# Refining a nanobody against a bacterial VOC domain

The target was a bacterial VOC domain-containing protein, possibly a single domain of it, and the binder was a 125-residue nanobody (VHH). All structures here were computed, and every verdict on binding came from a prediction about the interface rather than an experiment. Residues are numbered sequentially along each chain, without an antibody numbering scheme.

Target sequence: MQIRHVIIKVDDQDKALAFYTSVLGFRKSQDRPGRVRWLTVASPRGPKGVELVLESNAHAPARASQKALYDAVFPAAILSTKDIAAEYQRLKGLGVKFRGKPKKMGSSTFVFFDDTCGNYIVLLQSEP

Starting nanobody: QVQLVESGGGVVQPGRSLRLSCAASGSSLINKIMGWYRQAPGKQRELVASIFSLLGLTNYADSVKGRFTISRDNSKNTMYLQMNSLKPEDTAVYYCYADTGYDSDDDDDSDYVYWGQGTQVTVSS

The starting design used all three binding loops. In CDR1, Ile30 rested on target Phe74, Asn31 hydrogen-bonded to the backbone of target Ala72 and Val73, and Ile33 lay against target Lys103, Met105 and Phe110. CDR2 covered a largely hydrophobic patch that included target Pro75, Ile78, Met105, Phe110 and Phe112. In CDR3, Tyr102 leaned on target Arg99, while Asp99, Asp107 and Asp109 formed salt bridges with target lysines.

Each round mutated the parent, meaning the best design up to that point.

## CDR3 and CDR2 around target Phe110 and Phe112

In round 1, p.Gly101Pro in CDR3 was predicted to strengthen binding to the target. The glycine had only grazed target Arg99 and Gly100, whereas the proline lay against target Phe110 and Phe112. Proline offers a nonpolar ring and restricts the backbone, and either property may have helped. Binder Leu55 also reached target Val122, although Asn31 lost its bond to target Val73 and Ile33 left target Phe110. The variant became the parent.

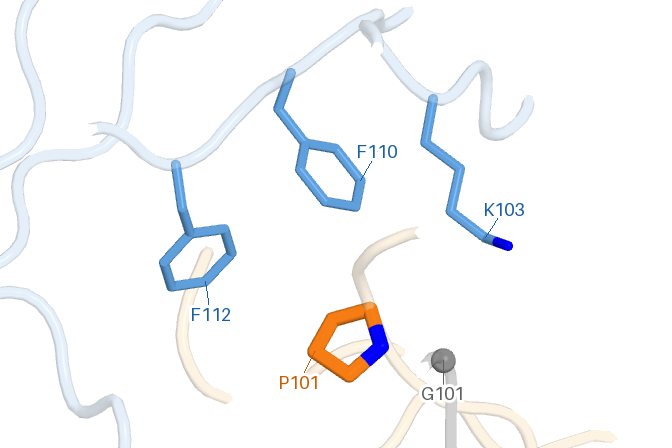
The p.Gly101Pro site with target Lys103, Phe110 and Phe112, showing the old residue in gray, the new one in orange and target residues in blue. These views use one predicted model apiece and draw its polar contacts as dashes; the description keeps to bonds found in a majority of the models.

With p.Phe52Tyr in place in CDR2 for round 2, the binder appeared in the model to outbind the parent. The ring stayed on target Met105 and Phe110 but left Phe112, and the added hydroxyl had no evident partner. The benefit may have been indirect, since binder Asp103 gained backbone hydrogen bonds with target Arg99. Binder Asn31 also switched its bond from target Ala72 to Val73. Tyr52 was carried forward.

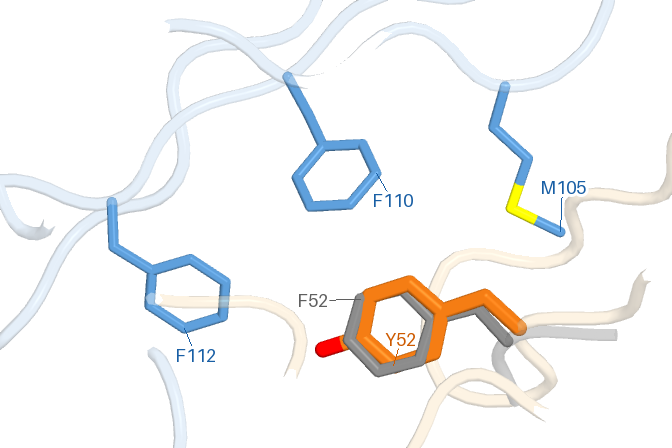
The p.Phe52Tyr site with target Met105, Phe110 and Phe112.

Round 3 combined p.Tyr102Val and p.Asp103Gln in CDR3, and predicted binding strength was lower than for the parent. The tyrosine had spanned target Val73, Arg99 and Phe112, but the shorter valine missed Val73. The glutamine lost the aspartate's hydrogen bonds with target Arg99, and binder Pro101 slipped off target Phe112. Either mutation could have loosened the loop, and neither was kept.

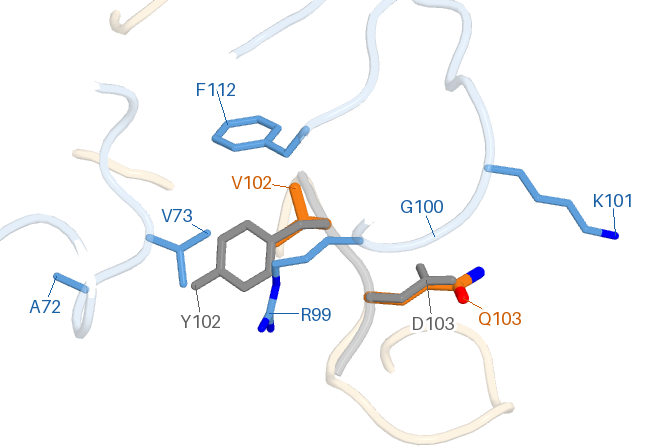
The p.Tyr102Val and p.Asp103Gln sites with nearby target residues, including Val73, Arg99, Gly100 and Phe112.

## CDR1 and CDR3 from target Val73 to Met105

In round 4, CDR1 was changed by p.Asn31Ile, and what followed was a large impairment of predicted binding. Both side chains touched target Phe74, but only the asparagine hydrogen-bonded to the backbone of target Val73. Isoleucine has no polar group to offer, so it probably left that stretch of backbone without a partner. Asn31 stayed.

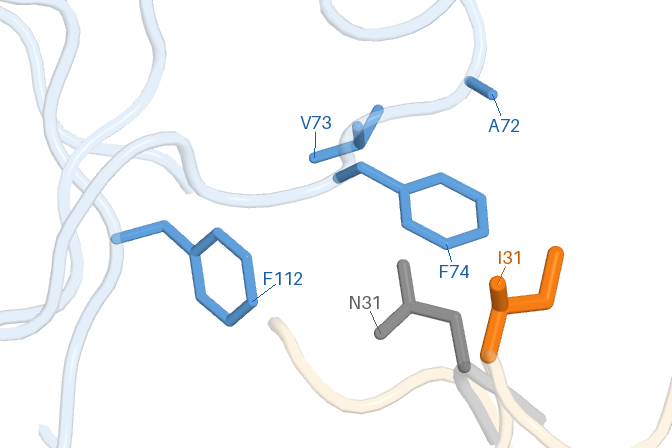
The p.Asn31Ile site with target Ala72, Val73, Phe74 and Phe112.

Next to the parent, round 5's p.Ile33Leu variant in CDR1 was predicted to bind far worse. Both isomers touched target Met105, so the direct contact did not explain the drop. In CDR3, however, Tyr102 lost target Phe112 and Asp103 lost its hydrogen bonds with target Arg99. Moving the side chain's branch point may have disturbed how CDR3 sat. The isoleucine was retained.

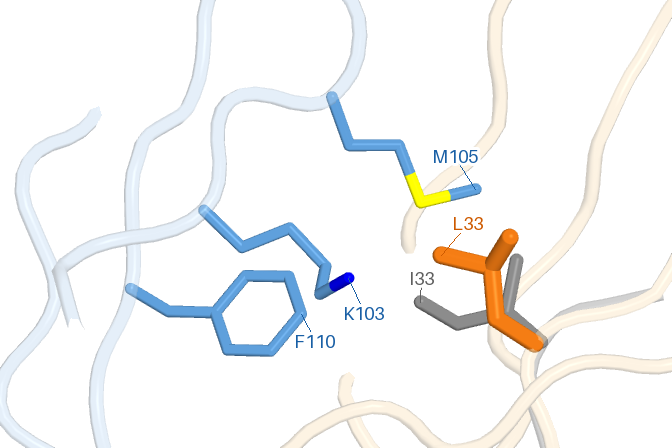
The p.Ile33Leu site with target Lys103, Met105 and Phe110.

Round 6 introduced p.Pro101Leu, and the modelled variant seemed to bind much less strongly than the parent. The leucine kept target Phe110, traded Phe112 for Lys103 and made a backbone hydrogen bond to target Arg99. Its binder neighbours suffered: Tyr102 left target Phe112, and Asp103 lost its backbone-to-backbone bond with target Arg99. Proline had now outperformed both glycine and leucine, suggesting that its ring shaped the loop in a way that hydrophobic bulk could not. Pro101 remained.

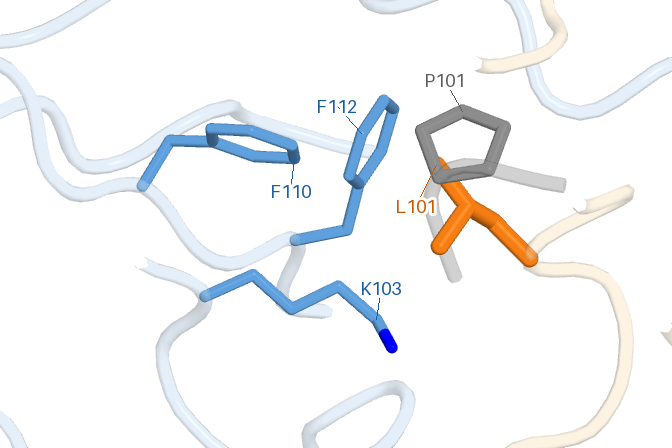
The p.Pro101Leu site with target Lys103, Phe110 and Phe112.

## CDR2 and CDR3 near target Pro75, Lys103 and Gly106

In round 7, p.Leu54Gly in CDR2 weakened predicted binding. The leucine had covered target Pro75, while the glycine merely brushed target Ile78. Removing the side chain probably cost nonpolar contact and made the loop more flexible. The parent was unchanged.

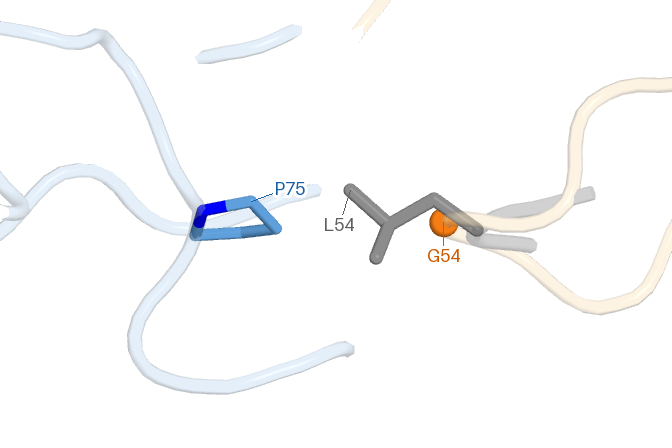
The p.Leu54Gly site with target Pro75.

With p.Asn59His in CDR2 and p.Asp99Ile in CDR3, the round 8 binder was expected to underperform the parent. The histidine kept target Gly106 but lost Met105. The isoleucine made no stable target contact where the aspartate had formed a salt bridge with target Lys103, and binder Asp103 lost its backbone-to-backbone bond with target Arg99. The missing charge pair was a plausible cause, though it was not tested alone. Both mutations were dropped.

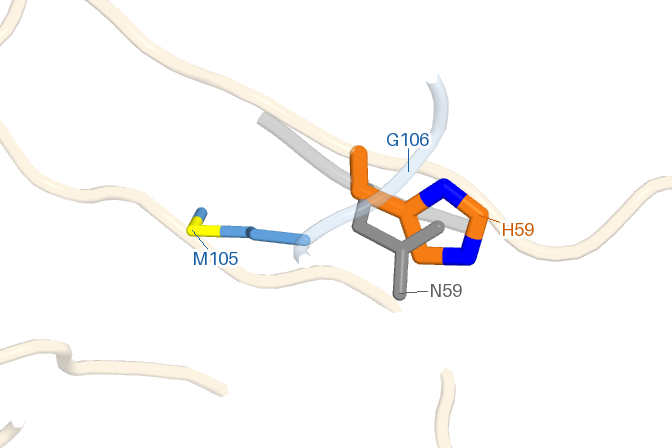
The p.Asn59His site with target Met105 and Gly106.

For round 9's pair of CDR2 mutations, p.Leu54Val and p.Thr58Ile, computed binding strength was higher than for the parent. The valine kept target Pro75 and added Phe74, while position 58 barely reached the target with either side chain. Binder Asn31 regained its bond to target Ala72, and binder Ile33 and Asn59 came away from target Met105. A compact nonpolar residue may have suited position 54, but the credit could not be divided. Both mutations entered the new parent.

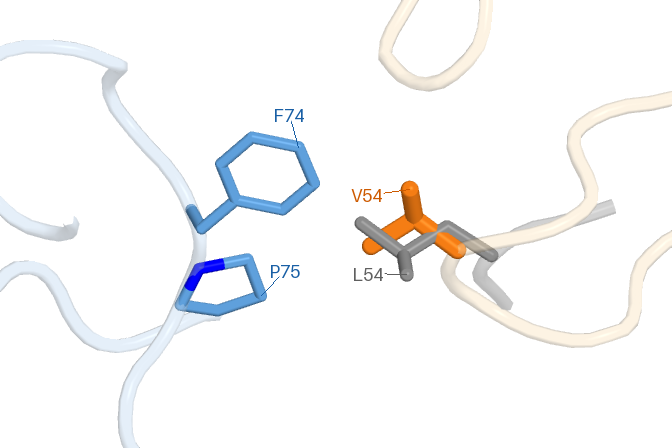
The p.Leu54Val site with target Phe74 and Pro75.

## Polar positions in CDR1 and CDR3

In round 10, CDR1 was changed by p.Ser28Asn, with no net effect on predicted binding. The serine had no lasting target contact, and the asparagine hydrogen-bonded to the backbone of target Ala72. Such a bond may do little more than replace one with water, and binder Asn31 already engaged that residue. The mutation was not adopted.

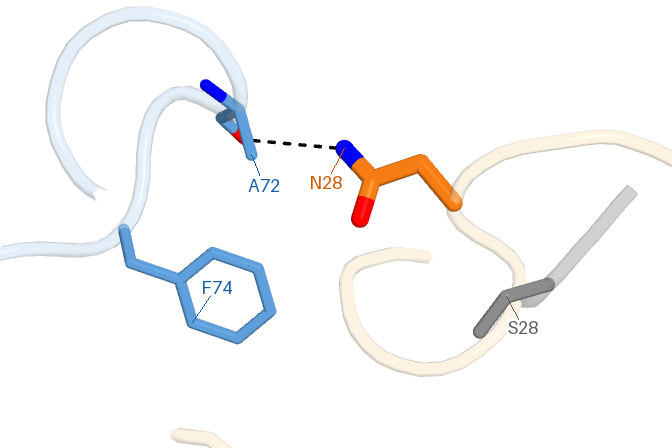
The p.Ser28Asn site with target Ala72 and Phe74.

Next to the parent, round 11's p.Thr100Glu variant in CDR3 was predicted to bind about equally well. The threonine had skimmed target Lys103, and the glutamate made a backbone hydrogen bond to it without forming a salt bridge. Binder Tyr102 and Asp103 gained hydrogen bonds with target Arg99 and Lys101, respectively. Against that, binder Pro101 left target Phe110, Tyr102 left target Phe112, and Asp103 lost its backbone-to-backbone bond with target Arg99. Gains and losses apparently cancelled, and Thr100 stayed.

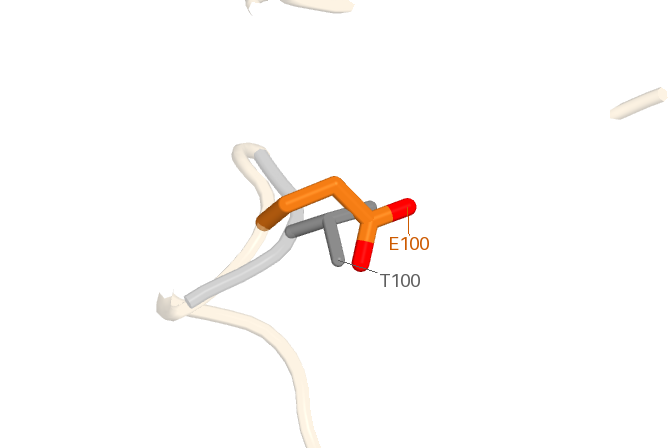
The p.Thr100Glu site, with no target residue close enough to be drawn.

Round 12 tested p.Asp111Lys in CDR3, and the modelled variant seemed to bind about as strongly as the parent. Neither side chain held a contact with the target, which probably explained why reversing the charge mattered so little. The parent stood.

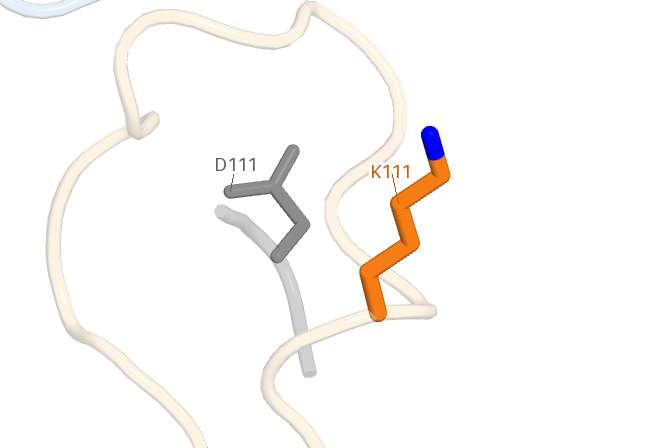
The p.Asp111Lys site, with no target residue near enough to be shown.

## Across the three loops

In round 13, p.Leu57Pro in CDR2 and p.Tyr102His in CDR3 together sharply weakened predicted binding. The leucine had lain across target Met105, Ser108 and Phe110, and the tyrosine across target Val73, Arg99 and Phe112. The variant could not be placed on the target with confidence, so its contacts were unknown. Proline may have distorted CDR2, or the smaller, more polar histidine may have filled the tyrosine's site poorly. Neither was kept.

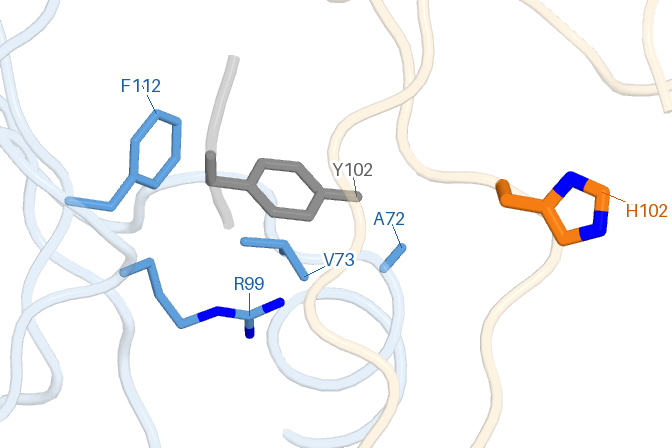
The p.Tyr102His site, with the variant laid onto the parent's pose beside target Ala72, Val73, Arg99 and Phe112.

With p.Leu55Phe in CDR2 and p.Ser104Gly in CDR3, the round 14 binder was predicted to fall far short of the parent. The phenylalanine kept the leucine's contacts with target Ile78, Phe110 and Val122 and added Phe112, while position 104 stayed marginal. Yet binder Val54 lost target Phe74, and Asp103 lost a hydrogen bond to target Arg99. The larger ring may have crowded the patch, or the glycine may have slackened CDR3. The pair was discarded.

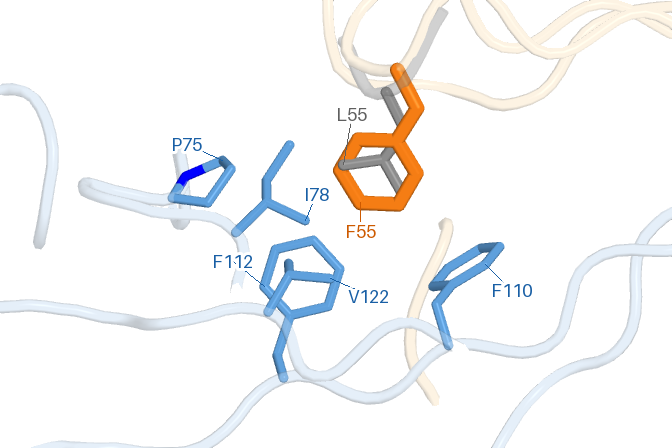
The p.Leu55Phe site with target Pro75, Ile78, Phe110, Phe112 and Val122.

Round 15 paired p.Ser28Asn with p.Ile30Asp in CDR1, and expected binding strength was roughly level with the parent's. This time the asparagine found no steady partner. The aspartate largely gave up the isoleucine's contact with target Phe74, suggesting that this contact contributed little. The parent was retained.

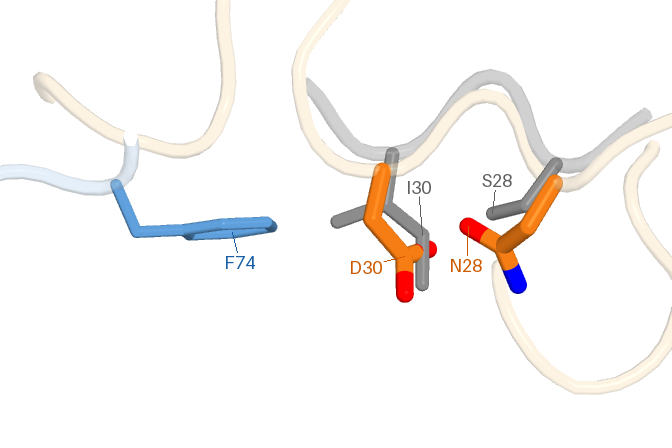
The p.Ile30Asp and p.Ser28Asn sites with target Phe74.

In round 16, the current parent was changed by p.Ile33Leu, and a severe impairment of computed binding followed. The isoleucine had rested on target Lys103, whereas the leucine lay on Met105. As in round 5, binder Asp103 lost its hydrogen bonds with target Arg99, and here it also left target Gly100. The repeat supported the inference that isoleucine's shape helped position CDR3. Ile33 stayed.

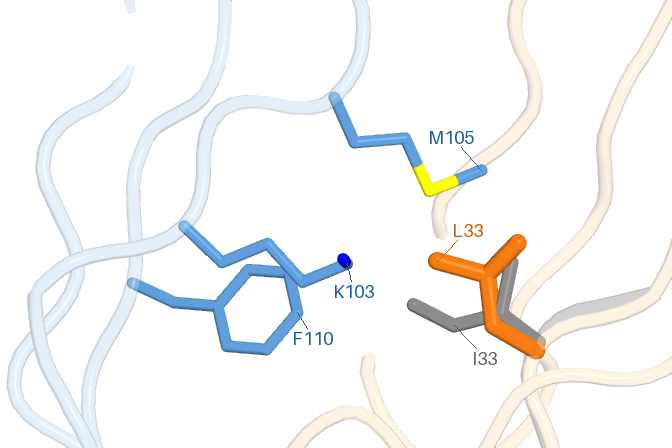
The p.Ile33Leu site in this parent with target Lys103, Met105 and Phe110.

Next to the parent, round 17's variant with p.Ser28Asn in CDR1 and p.Asp103Glu in CDR3 was predicted to bind about equally well. The asparagine again had no stable contact. The glutamate preserved both hydrogen bonds with target Arg99 and the contact with target Gly100. Since glutamine had not held those bonds in round 3, the negative charge may have mattered, although that variant also lacked Tyr102. Neither mutation was carried forward.

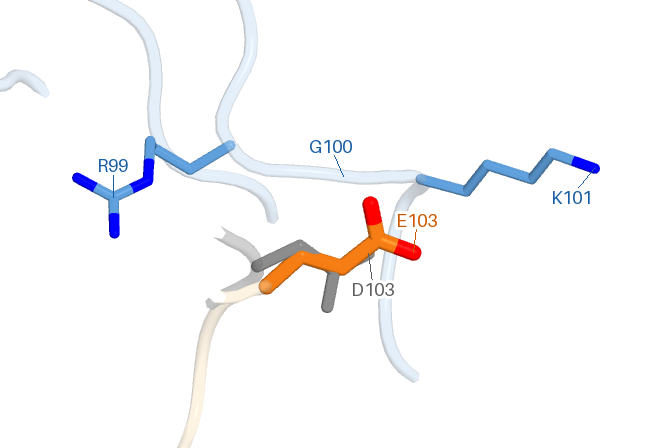
The p.Asp103Glu site with target Arg99, Gly100 and Lys101.

## The assembled interface

The best design overall came from round 9 and carried p.Phe52Tyr, p.Leu54Val, p.Thr58Ile and p.Gly101Pro. Its interface was modelled with confidence, and it was predicted to bind far better than the starting nanobody.

Final nanobody: QVQLVESGGGVVQPGRSLRLSCAASGSSLINKIMGWYRQAPGKQRELVASIYSVLGLINYADSVKGRFTISRDNSKNTMYLQMNSLKPEDTAVYYCYADTPYDSDDDDDSDYVYWGQGTQVTVSS

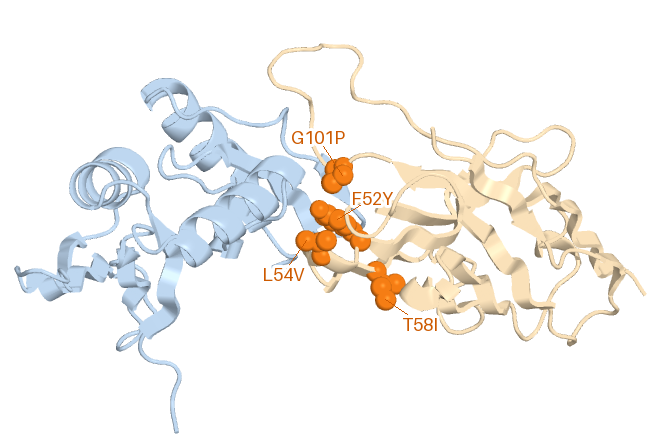
The whole final complex, with the target in pale blue, the binder in pale orange and side chains that differ from the start as orange spheres.

## What the target wants from a binder

The predictions favored closely fitted cover over target Ile78, Met105, Phe110, Phe112 and Val122. On the binder, that meant proline at 101 and tyrosine at 52, supported by Leu55, Leu57 and Tyr102, although those three were only mutated in pairs. Position 54 favored a nonpolar side chain against target Pro75, with valine doing best in the company of Ile58. Position 33 favored isoleucine even over its isomer.

Around that core, the favored designs had binder Asn31 bonded to the backbone of target Ala72 and Val73, Asp99 paired with target Lys103, and an acidic residue at 103 engaging target Arg99 through backbone hydrogen bonds. Binder positions 28, 30, 100 and 111 tolerated the substitutions tried, without predicted gain.

The predictions argued against isoleucine at binder position 31, leucine at 33 or 101, and glycine at 54. They also advised caution with proline at 57, phenylalanine at 55, a smaller residue at 102 or loss of the charge at 99. An extra contact was not enough by itself, especially when neighbouring residues lost their hold on the target.